# Fitting a nanobody to an acidic face of L-rhamnose mutarotase

This site on L-rhamnose mutarotase from Halobacteria mixes nonpolar side chains with many glutamates and aspartates. A binder has to cover the greasy surface while accommodating negative charges that are costly to take out of water. Nothing here was measured: all structures and outcomes are computed predictions.

Target sequence: MARIAFHLEIADGQREAYREAHEDVPEWLEEAYLDSDAGLETYSVFEQDGHVFGFMELEDPEAIEEVMETSDAQARWAEQMDGITVDDDSDQWMDEVYRMI

Starting nanobody: EVQLVESGGGLVKPGGSLRLSCAASGFTFSKRAMAWFRQAPGKEREFVSAIGVFGSTYYADSVKGRFTISRDNAKNSLYLQMNSLRAEDTAVYYCAAALSLFATLTDQGDHVWGQGTLVTVSS

A model of the two together, with the target as the first chain:
């Protein structure tokens, strides 16, 4: 079981828009992730002060990467999030530096 | 500063092969999705291939089965092995780095670019 995490930043003034978008995440987006071959066990997104951290536990990072980078569902979601998140070096996959269990 | 430097282009006969390289610097290469695009004379730049952080690979229909993308994170290098080359593969080939984790890899608007390397396929 792999664990992967990412960080991104919310554009100035867009924190409320980000939170509102996640209040009713569309079923077509969730289905794209859940129906994949990735073996997704959990996916949580955390936000504080304009910093977003996503965490997944899953069997196959390559399969979830395919959903995130090529699926029509993710592309549709990305259009809705346009202008809400910052697209620069601040968004990246993070290193796991400790695992207790 | 982000720098992407392509090499390996040249003149080759139809049916031949070439291997393109791209040396990357100025960013954490292993944490960025990478792509190849190409632009034929008088045409718009088009997607060729991409490779993700976790090793997923993508190909335009026109190159599937003939081209192979790869990366070497220890050398900060991206590669494109091009086999069974055809006249329509003639183009300037560009190395590209995705702007974000959620960038659509096939969309030229979501990348940072190299200067390109010319591939000419001609009898």
């Amino acid at each position: 079981m792999a664990r992967i995490a990412f960080h991104l930043e919310i554009a100035d003034g867009q924190r409320e828009a980000y939170r509102e978008a996640h209040e009713d995440v569309p079923e077509w987006l969730e289905e794209a992730y859940l129906d994949s071959d990735a073996g997704l066990e959990t996916y949580s997104v955390f936000e504080q002060d304009g910093h977003v951290f996503g965490f997944m536990e899953l069997e196959d990072p390559e399969a979830i990467e395919e959903v995130m980078e090529t699926s029509d569902a993710q592309a549709r979601w990305a259009e809705q999030m346009d202008g809400i998140t910052v697209d620069d070096d601040s968004d990246q996959w993070m290193d796991e530096v400790y695992r207790m269990i | 500063e982000v720098q992407l430097v392509e090499s390996g282009g040249g003149l080759v006969k139809p049916g031949g092969s070439l291997r393109l390289s791209c040396a990357a610097s100025g960013f954490t290469f292993s944490k960025r999705a990478m792509a190849w695009f190409r632009q034929a004379p008088g045409k718009e730049r088009e997607f060729v291939s991409a490779i993700g952080v976790f090793g997923s690979t993508y190909y335009a229909d026109s190159v599937k089965g003939r081209f192979t993308i790869s990366r070497d994170n220890a050398k900060n290098s991206l590669y494109l092995q091009m086999n069974s080359l055809r006249a329509e593969d003639t183009a300037v080939y560009y190395c590209a780095a995705a702007l974000s984790l959620f960038a659509t890899l096939t969309d030229q608007g979501d990348h940072v670019w190299g200067q390109g390397t010319l591939v000419t396929v001609s009898s």

Residues are numbered sequentially along each chain, not by an antibody scheme. Initially, the binder's CDR2 lies along the target helix bearing Glu65 and Glu69, CDR3 reaches target strand residues Phe6 and Leu8, and CDR1 meets an acidic loop. Each variant is made from, and compared with, the working design, meaning the best one so far.

## L99R/L101I

Q: What happens when two CDR3 leucines become arginine and isoleucine?

A: The predicted effect is positive, and both substitutions enter the working design. Arg99 grazes the target's acidic loop as Leu99 did, now also reaching Asp89. Ile101 retains leucine's contacts with target Phe6, Asp91, Gln92 and Trp93. A positive charge near aspartates plausibly helps, but neither substitution can be credited alone.

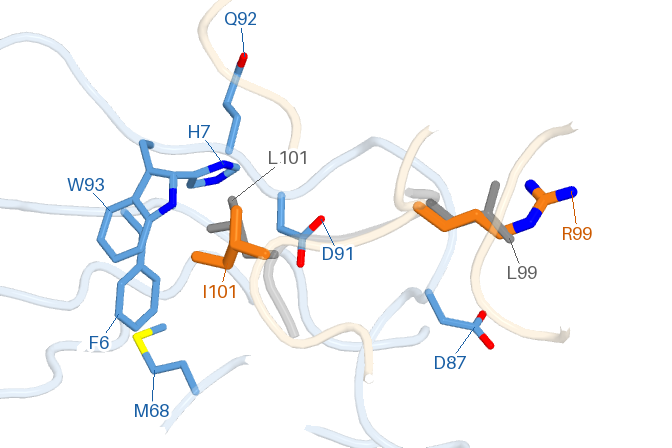
L99R/L101I with target residues including Phe6, Asp87, Asp91 and Trp93; old side chains are gray, new ones orange and target residues blue. Here and below, any dashes link polar atoms that lie close in one sampled model; only those that persist from model to model count as bonds in the text.

## G52H

Q: How does histidine fare in place of Gly52 in CDR2?

A: Its predicted effect is negative. Glycine only brushes target Glu65 and Glu69, whereas histidine rests against both and hydrogen-bonds to Glu69. These added contacts do not explain the decline.

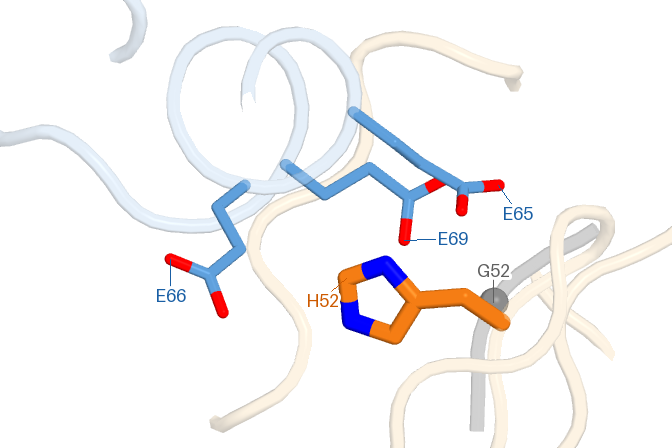
G52H beside target Glu65, Glu66 and Glu69.

## S56D/I101L

Q: What if Ser56 in CDR2 becomes aspartate and Ile101 reverts to leucine?

A: The predicted effect is strongly negative, and the nanobody cannot be placed reliably. Ser56 hydrogen-bonds to target Glu65, which an aspartate might repel, though the reversion could also contribute.

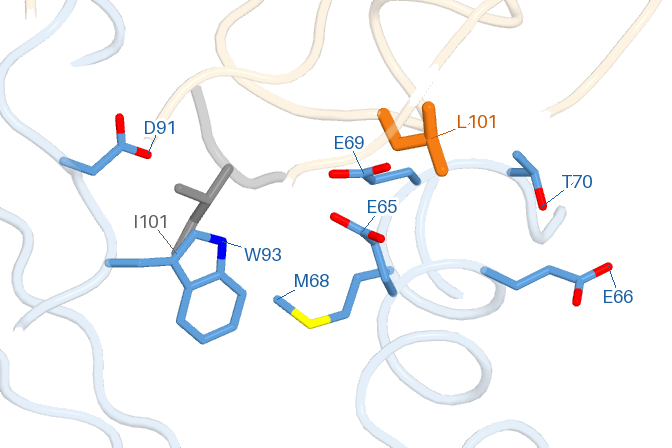
I101L, overlaid on the earlier pose, with target Met68, Asp91 and Trp93.

## Y58V

Q: What comes of shrinking Tyr58 in CDR2 to valine?

A: The predicted effect is about neutral, so tyrosine stays. Valine keeps the contact with target Thr70 and gives up Glu66, while binder Gly55 gains a backbone hydrogen bond to target Glu65. Such gains and losses may offset each other.

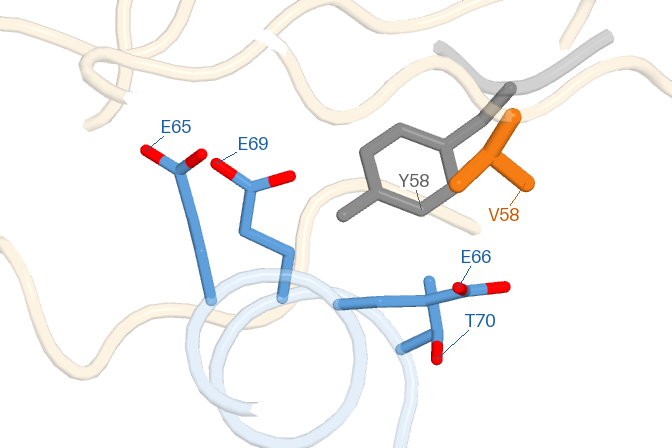
Y58V near target Glu65, Glu66, Glu69 and Thr70.

## F54A/I101Y

Q: What about alanine for Phe54 in CDR2, with tyrosine for Ile101?

A: This pair has a large negative predicted effect, leaving no dependable model of the complex. Phe54 lies against target Ile4, Pro61, Glu62, Glu65 and Trp93, a surface too broad for alanine. Tyrosine may also crowd the space by target Phe6.

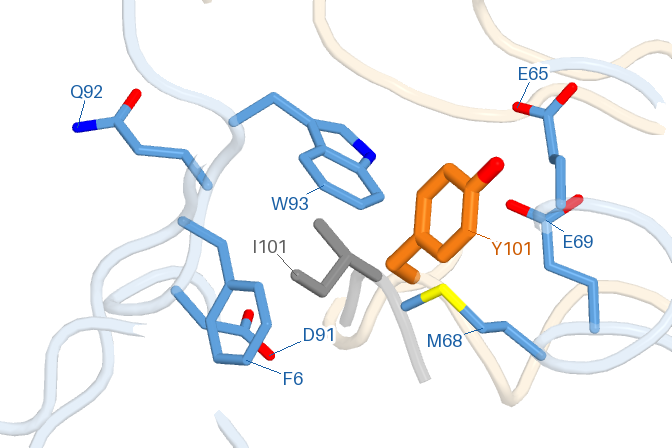
I101Y, overlaid on the earlier pose, with target Phe6, Met68, Gln92 and Trp93.

## F54N

Q: What does asparagine at binder position 54 do on its own?

A: It is strongly negative in the prediction, and the binder's placement becomes uncertain. A small polar amide probably cannot replace the ring's cover over target Ile4, Pro61 and Trp93.

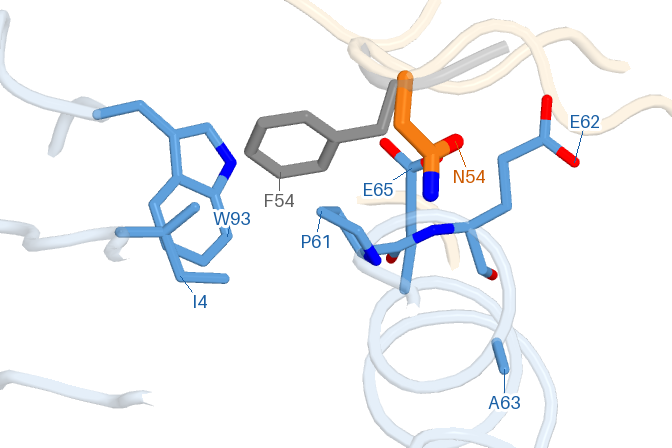
F54N, overlaid on the earlier pose, with target Ile4, Pro61, Glu65 and Trp93.

## F54R/I101L

Q: Suppose Phe54 becomes arginine and Ile101 becomes leucine?

A: A large negative effect is predicted, with no trustworthy arrangement of the chains. Both original binder residues touch target Trp93, so the pair may disturb the packing around that ring.

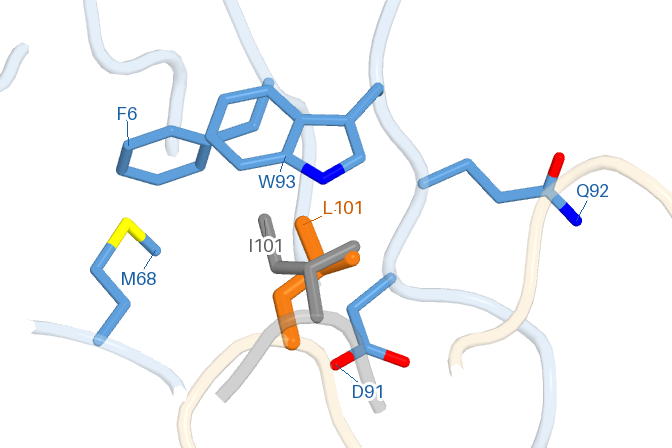
I101L with target Phe6, Met68, Asp91, Gln92 and Trp93.

## K31V

Q: How does the design respond to valine for Lys31 in CDR1?

A: The predicted effect is negative. Lysine forms a salt bridge with target Asp95, while valine leans on target Trp93 instead. A backbone hydrogen bond between binder Leu105 and target Glu69 also disappears. The new nonpolar contact apparently does not repay these losses.

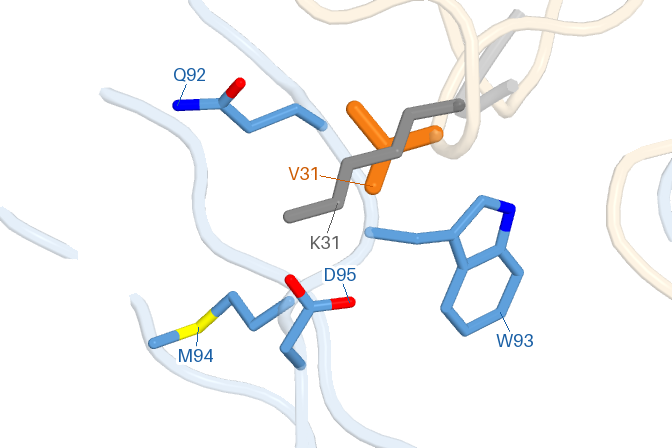
K31V beside target Gln92, Trp93, Met94 and Asp95.

## F54Q/I101L

Q: What follows from glutamine at binder position 54 and leucine at 101?

A: The prediction is strongly negative and yields no credible docking geometry. Glutamine reaches farther than asparagine but likely suits the nonpolar patch by target Ile4 just as poorly. Leucine's share is unknown.

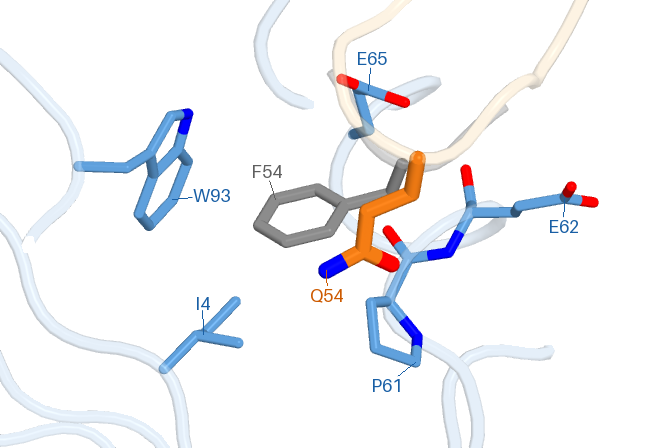
F54Q, overlaid on the earlier pose, with target Ile4, Pro61, Glu65 and Trp93.

## F54Y/F102L

Q: What if Phe54 becomes tyrosine and Phe102 in CDR3 becomes leucine?

A: Together they have a strongly negative predicted effect, and the binding mode is unresolved. Tyrosine adds a hydroxyl that may be hard to bury. Leucine may underfill the space Phe102 occupies by target Phe6, Leu8 and Met68. Either could be responsible.

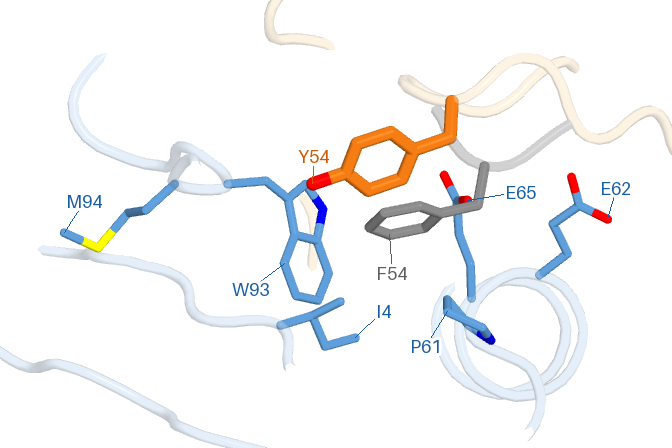
F54Y among target Ile4, Pro61, Glu65 and Trp93.

## A33T

Q: What does threonine do in place of Ala33 in CDR1?

A: Its predicted effect is positive, and it joins the working design. Alanine scarcely reaches target Glu69, but threonine sits against it and forms a hydrogen bond. Binder Leu105 also gains contact with target Thr70. The short hydroxyl-bearing side chain seems well placed to partner the carboxylate.

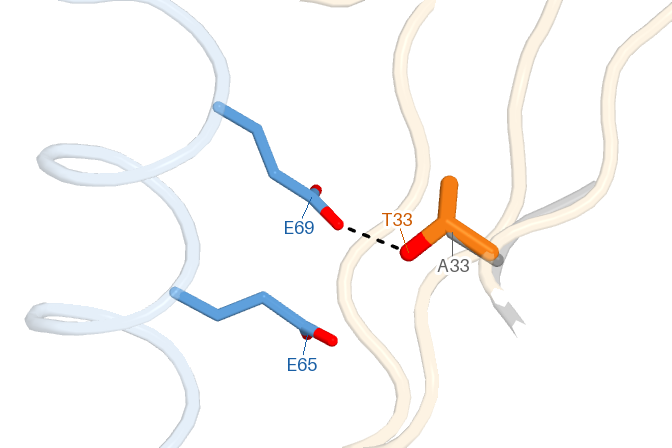
A33T beside target Glu65 and Glu69.

## G52E/F102R

Q: How do glutamate for Gly52 and arginine for Phe102 fare together?

A: The predicted effect is large and negative, with the complex too uncertain to read contacts from. Glutamate would approach like charges on target Glu65 and Glu69, and arginine would bring charge to nonpolar target Phe6, Leu8 and Met68. Both are plausible costs.

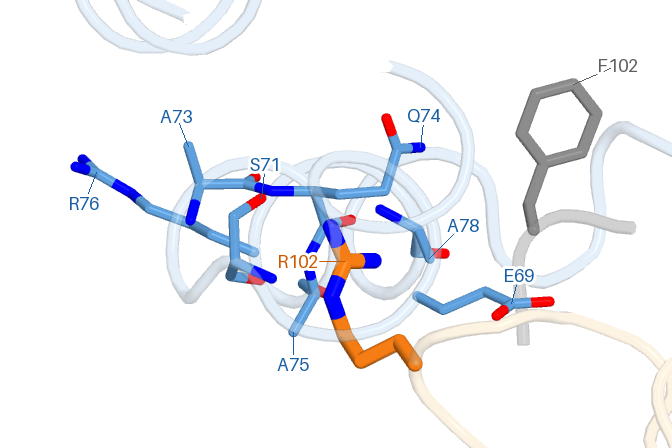
F102R, overlaid on the earlier pose, with target Glu69, Gln74, Ala75 and Ala78.

## G52L/T104N

Q: What about leucine for Gly52, with asparagine for Thr104 in CDR3?

A: A strongly positive effect is predicted, and both are carried forward. Leu52 nestles against target Glu65 and Glu69, which glycine hardly reached. Asn104 exchanges threonine's packing against target Ala75 for light contact with Glu69, Thr70, Ser71 and Ala75.

Elsewhere, binder Thr28 gains hydrogen bonds to target Asp91, and binder Val2 meets target Asp89. Binder Arg32 loses its salt bridge to that aspartate, and binder Ser56 its hydrogen bond to target Glu65. Leucine may fit the glutamates' carbon stems better than histidine's rigid ring did, but its contribution is not isolated.

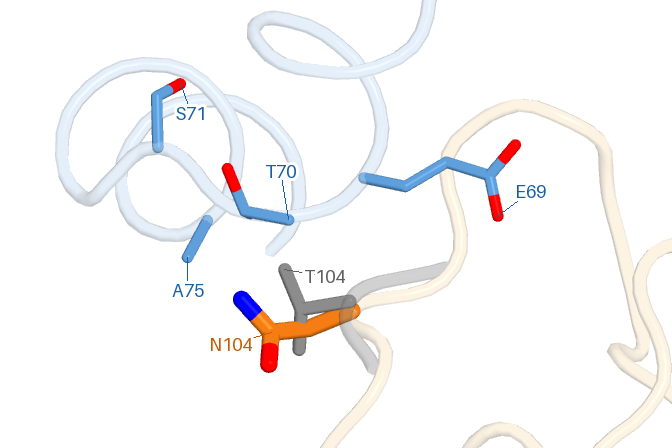
T104N near target Glu69, Thr70, Ser71 and Ala75.

## F54R

Q: What happens when arginine for Phe54 is the only substitution?

A: The effect is predicted to be negative. Arginine forms a salt bridge with target Glu65 and still touches Pro61 and Trp93, but loses Ile4 and Glu62. The salt bridge from binder Arg32 to target Asp91 also goes. Charge pairing appears to be worth less here than the phenyl ring's fit.

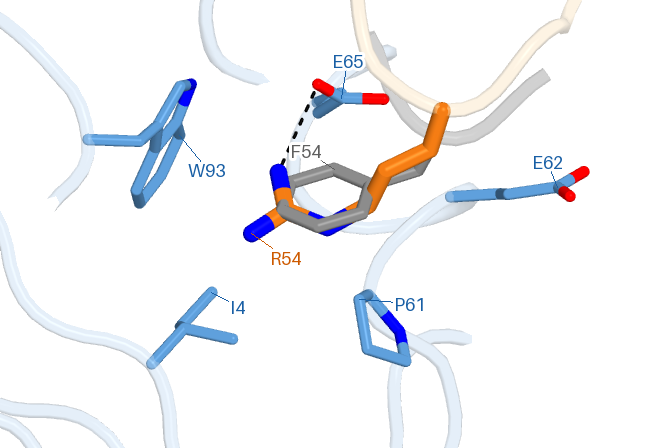
F54R among target Ile4, Pro61, Glu62, Glu65 and Trp93.

## F54R/N104V

Q: And if that arginine comes with valine for Asn104?

A: The predicted effect becomes strongly negative, and no reliable placement emerges. Since arginine alone costs less, replacing Asn104, near target Thr70 and Ser71, probably adds to the damage.

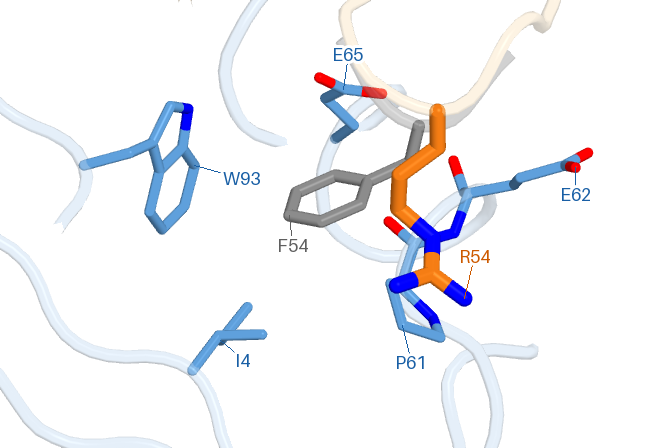
F54R, overlaid on the earlier pose, with target Ile4, Pro61, Glu65 and Trp93.

## S100G

Q: What results from trimming Ser100 in CDR3 to glycine?

A: The prediction is essentially unchanged, and serine remains. Either residue only skims target Gln92, suggesting that this side chain contributes little.

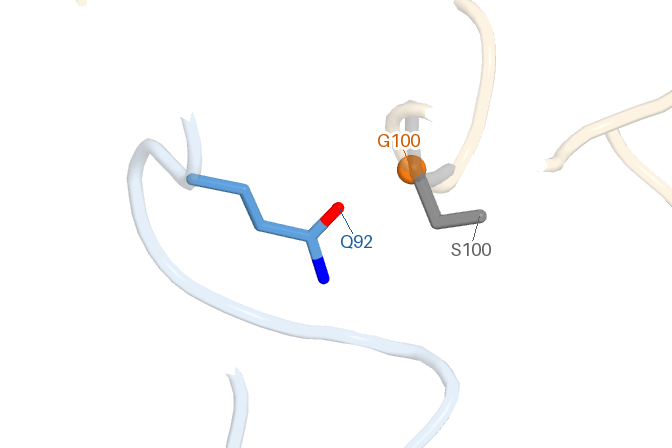
S100G beside target Gln92.

## N104V

Q: How does valine for Asn104 fare alone?

A: Its predicted effect is strongly negative. Valine makes no consistent target contact, and the nanobody shifts. Binder Val2 and Thr28 let go of target Asp89 and Asp91, while binder Lys31 settles against target Trp93 and Met94. Asparagine's light contacts hardly explain so large a change; it may help shape CDR3.

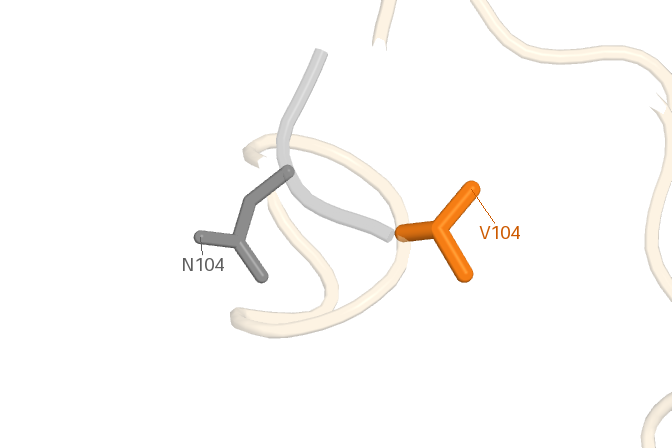
N104V, with the old binder overlaid on the new pose and no target residue close enough to draw.

## L52R/N104F

Q: What if Leu52 becomes arginine and Asn104 becomes phenylalanine?

A: The pair is strongly negative in the prediction, leaving the binder's position in doubt. Arginine might pair with target Glu65 or Glu69, yet could be too long for leucine's space. Losing Asn104 could also account for the result.

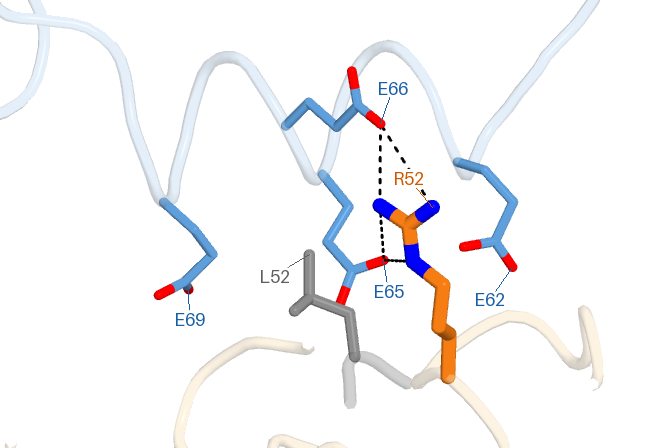
L52R near target Glu62, Glu65, Glu66 and Glu69.

## L105I/H111R

Q: What comes of isoleucine for Leu105 and arginine for His111, both in CDR3?

A: The predicted effect is positive, and the working design takes both. Ile105 preserves leucine's contacts with target Glu69 and Thr70, including the backbone hydrogen bond to Glu69. Neither residue at 111 touches the target steadily. Binder Arg99 and Phe102 gain contacts with target Asp88 and Leu8, respectively. A subtle loop adjustment or added positive charge could be the cause.

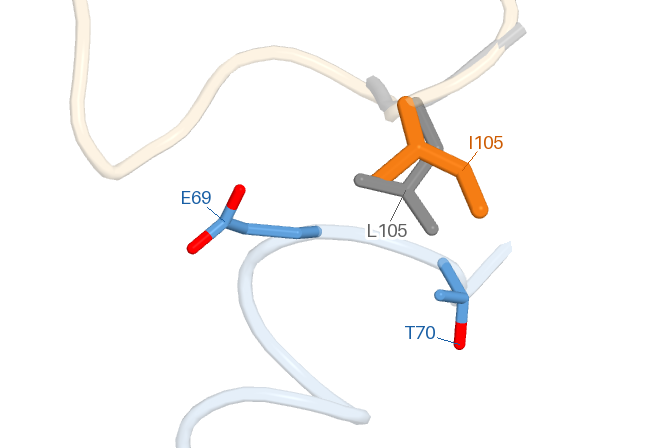
L105I beside target Glu69 and Thr70.

## A33T/G52L/L99R/L101I/T104N/L105I/H111R

These substitutions together give the best design overall, with a strongly positive predicted effect relative to the start and a confidently modelled interface.

Final sequence: EVQLVESGGGLVKPGGSLRLSCAASGFTFSKRTMAWFRQAPGKEREFVSAILVFGSTYYADSVKGRFTISRDNAKNSLYLQMNSLRAEDTAVYYCAAARSIFANITDQGDRVWGQGTLVTVSS

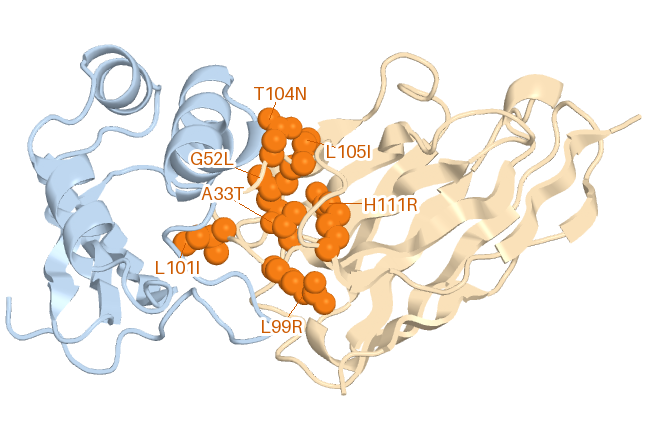
The final complex, with the target pale blue, the binder pale orange and side chains that differ from the start as orange spheres.

## What this target wants from a binder

The predictions favor a nonpolar core. Binder Phe54 covers target Ile4, Pro61 and Trp93, while binder Ile101 and Phe102 meet target Phe6 and Met68. The evidence is clearest for Phe54, since every variant replacing it fares worse; positions 101 and 102 change only alongside other substitutions.

Around target Glu65 and Glu69, the favored design combines aliphatic Leu52 and Ile105 with a small hydrogen-bond donor, Thr33. Facing the acidic loop, it uses positive side chains: binder Lys31, Arg32 and Arg99 pair with target Asp95, Asp91 and Asp89, respectively. Binder Asn104 is worth keeping despite its light contacts, whereas positions 58 and 100 tolerate the smaller residues tried.

The predictions disfavor polar or charged residues at binder position 54, histidine at 52, and valine at 31 or 104. Acidic residues at 52 or 56 and arginine at 52 or 102 also look risky, although that evidence comes only from paired substitutions.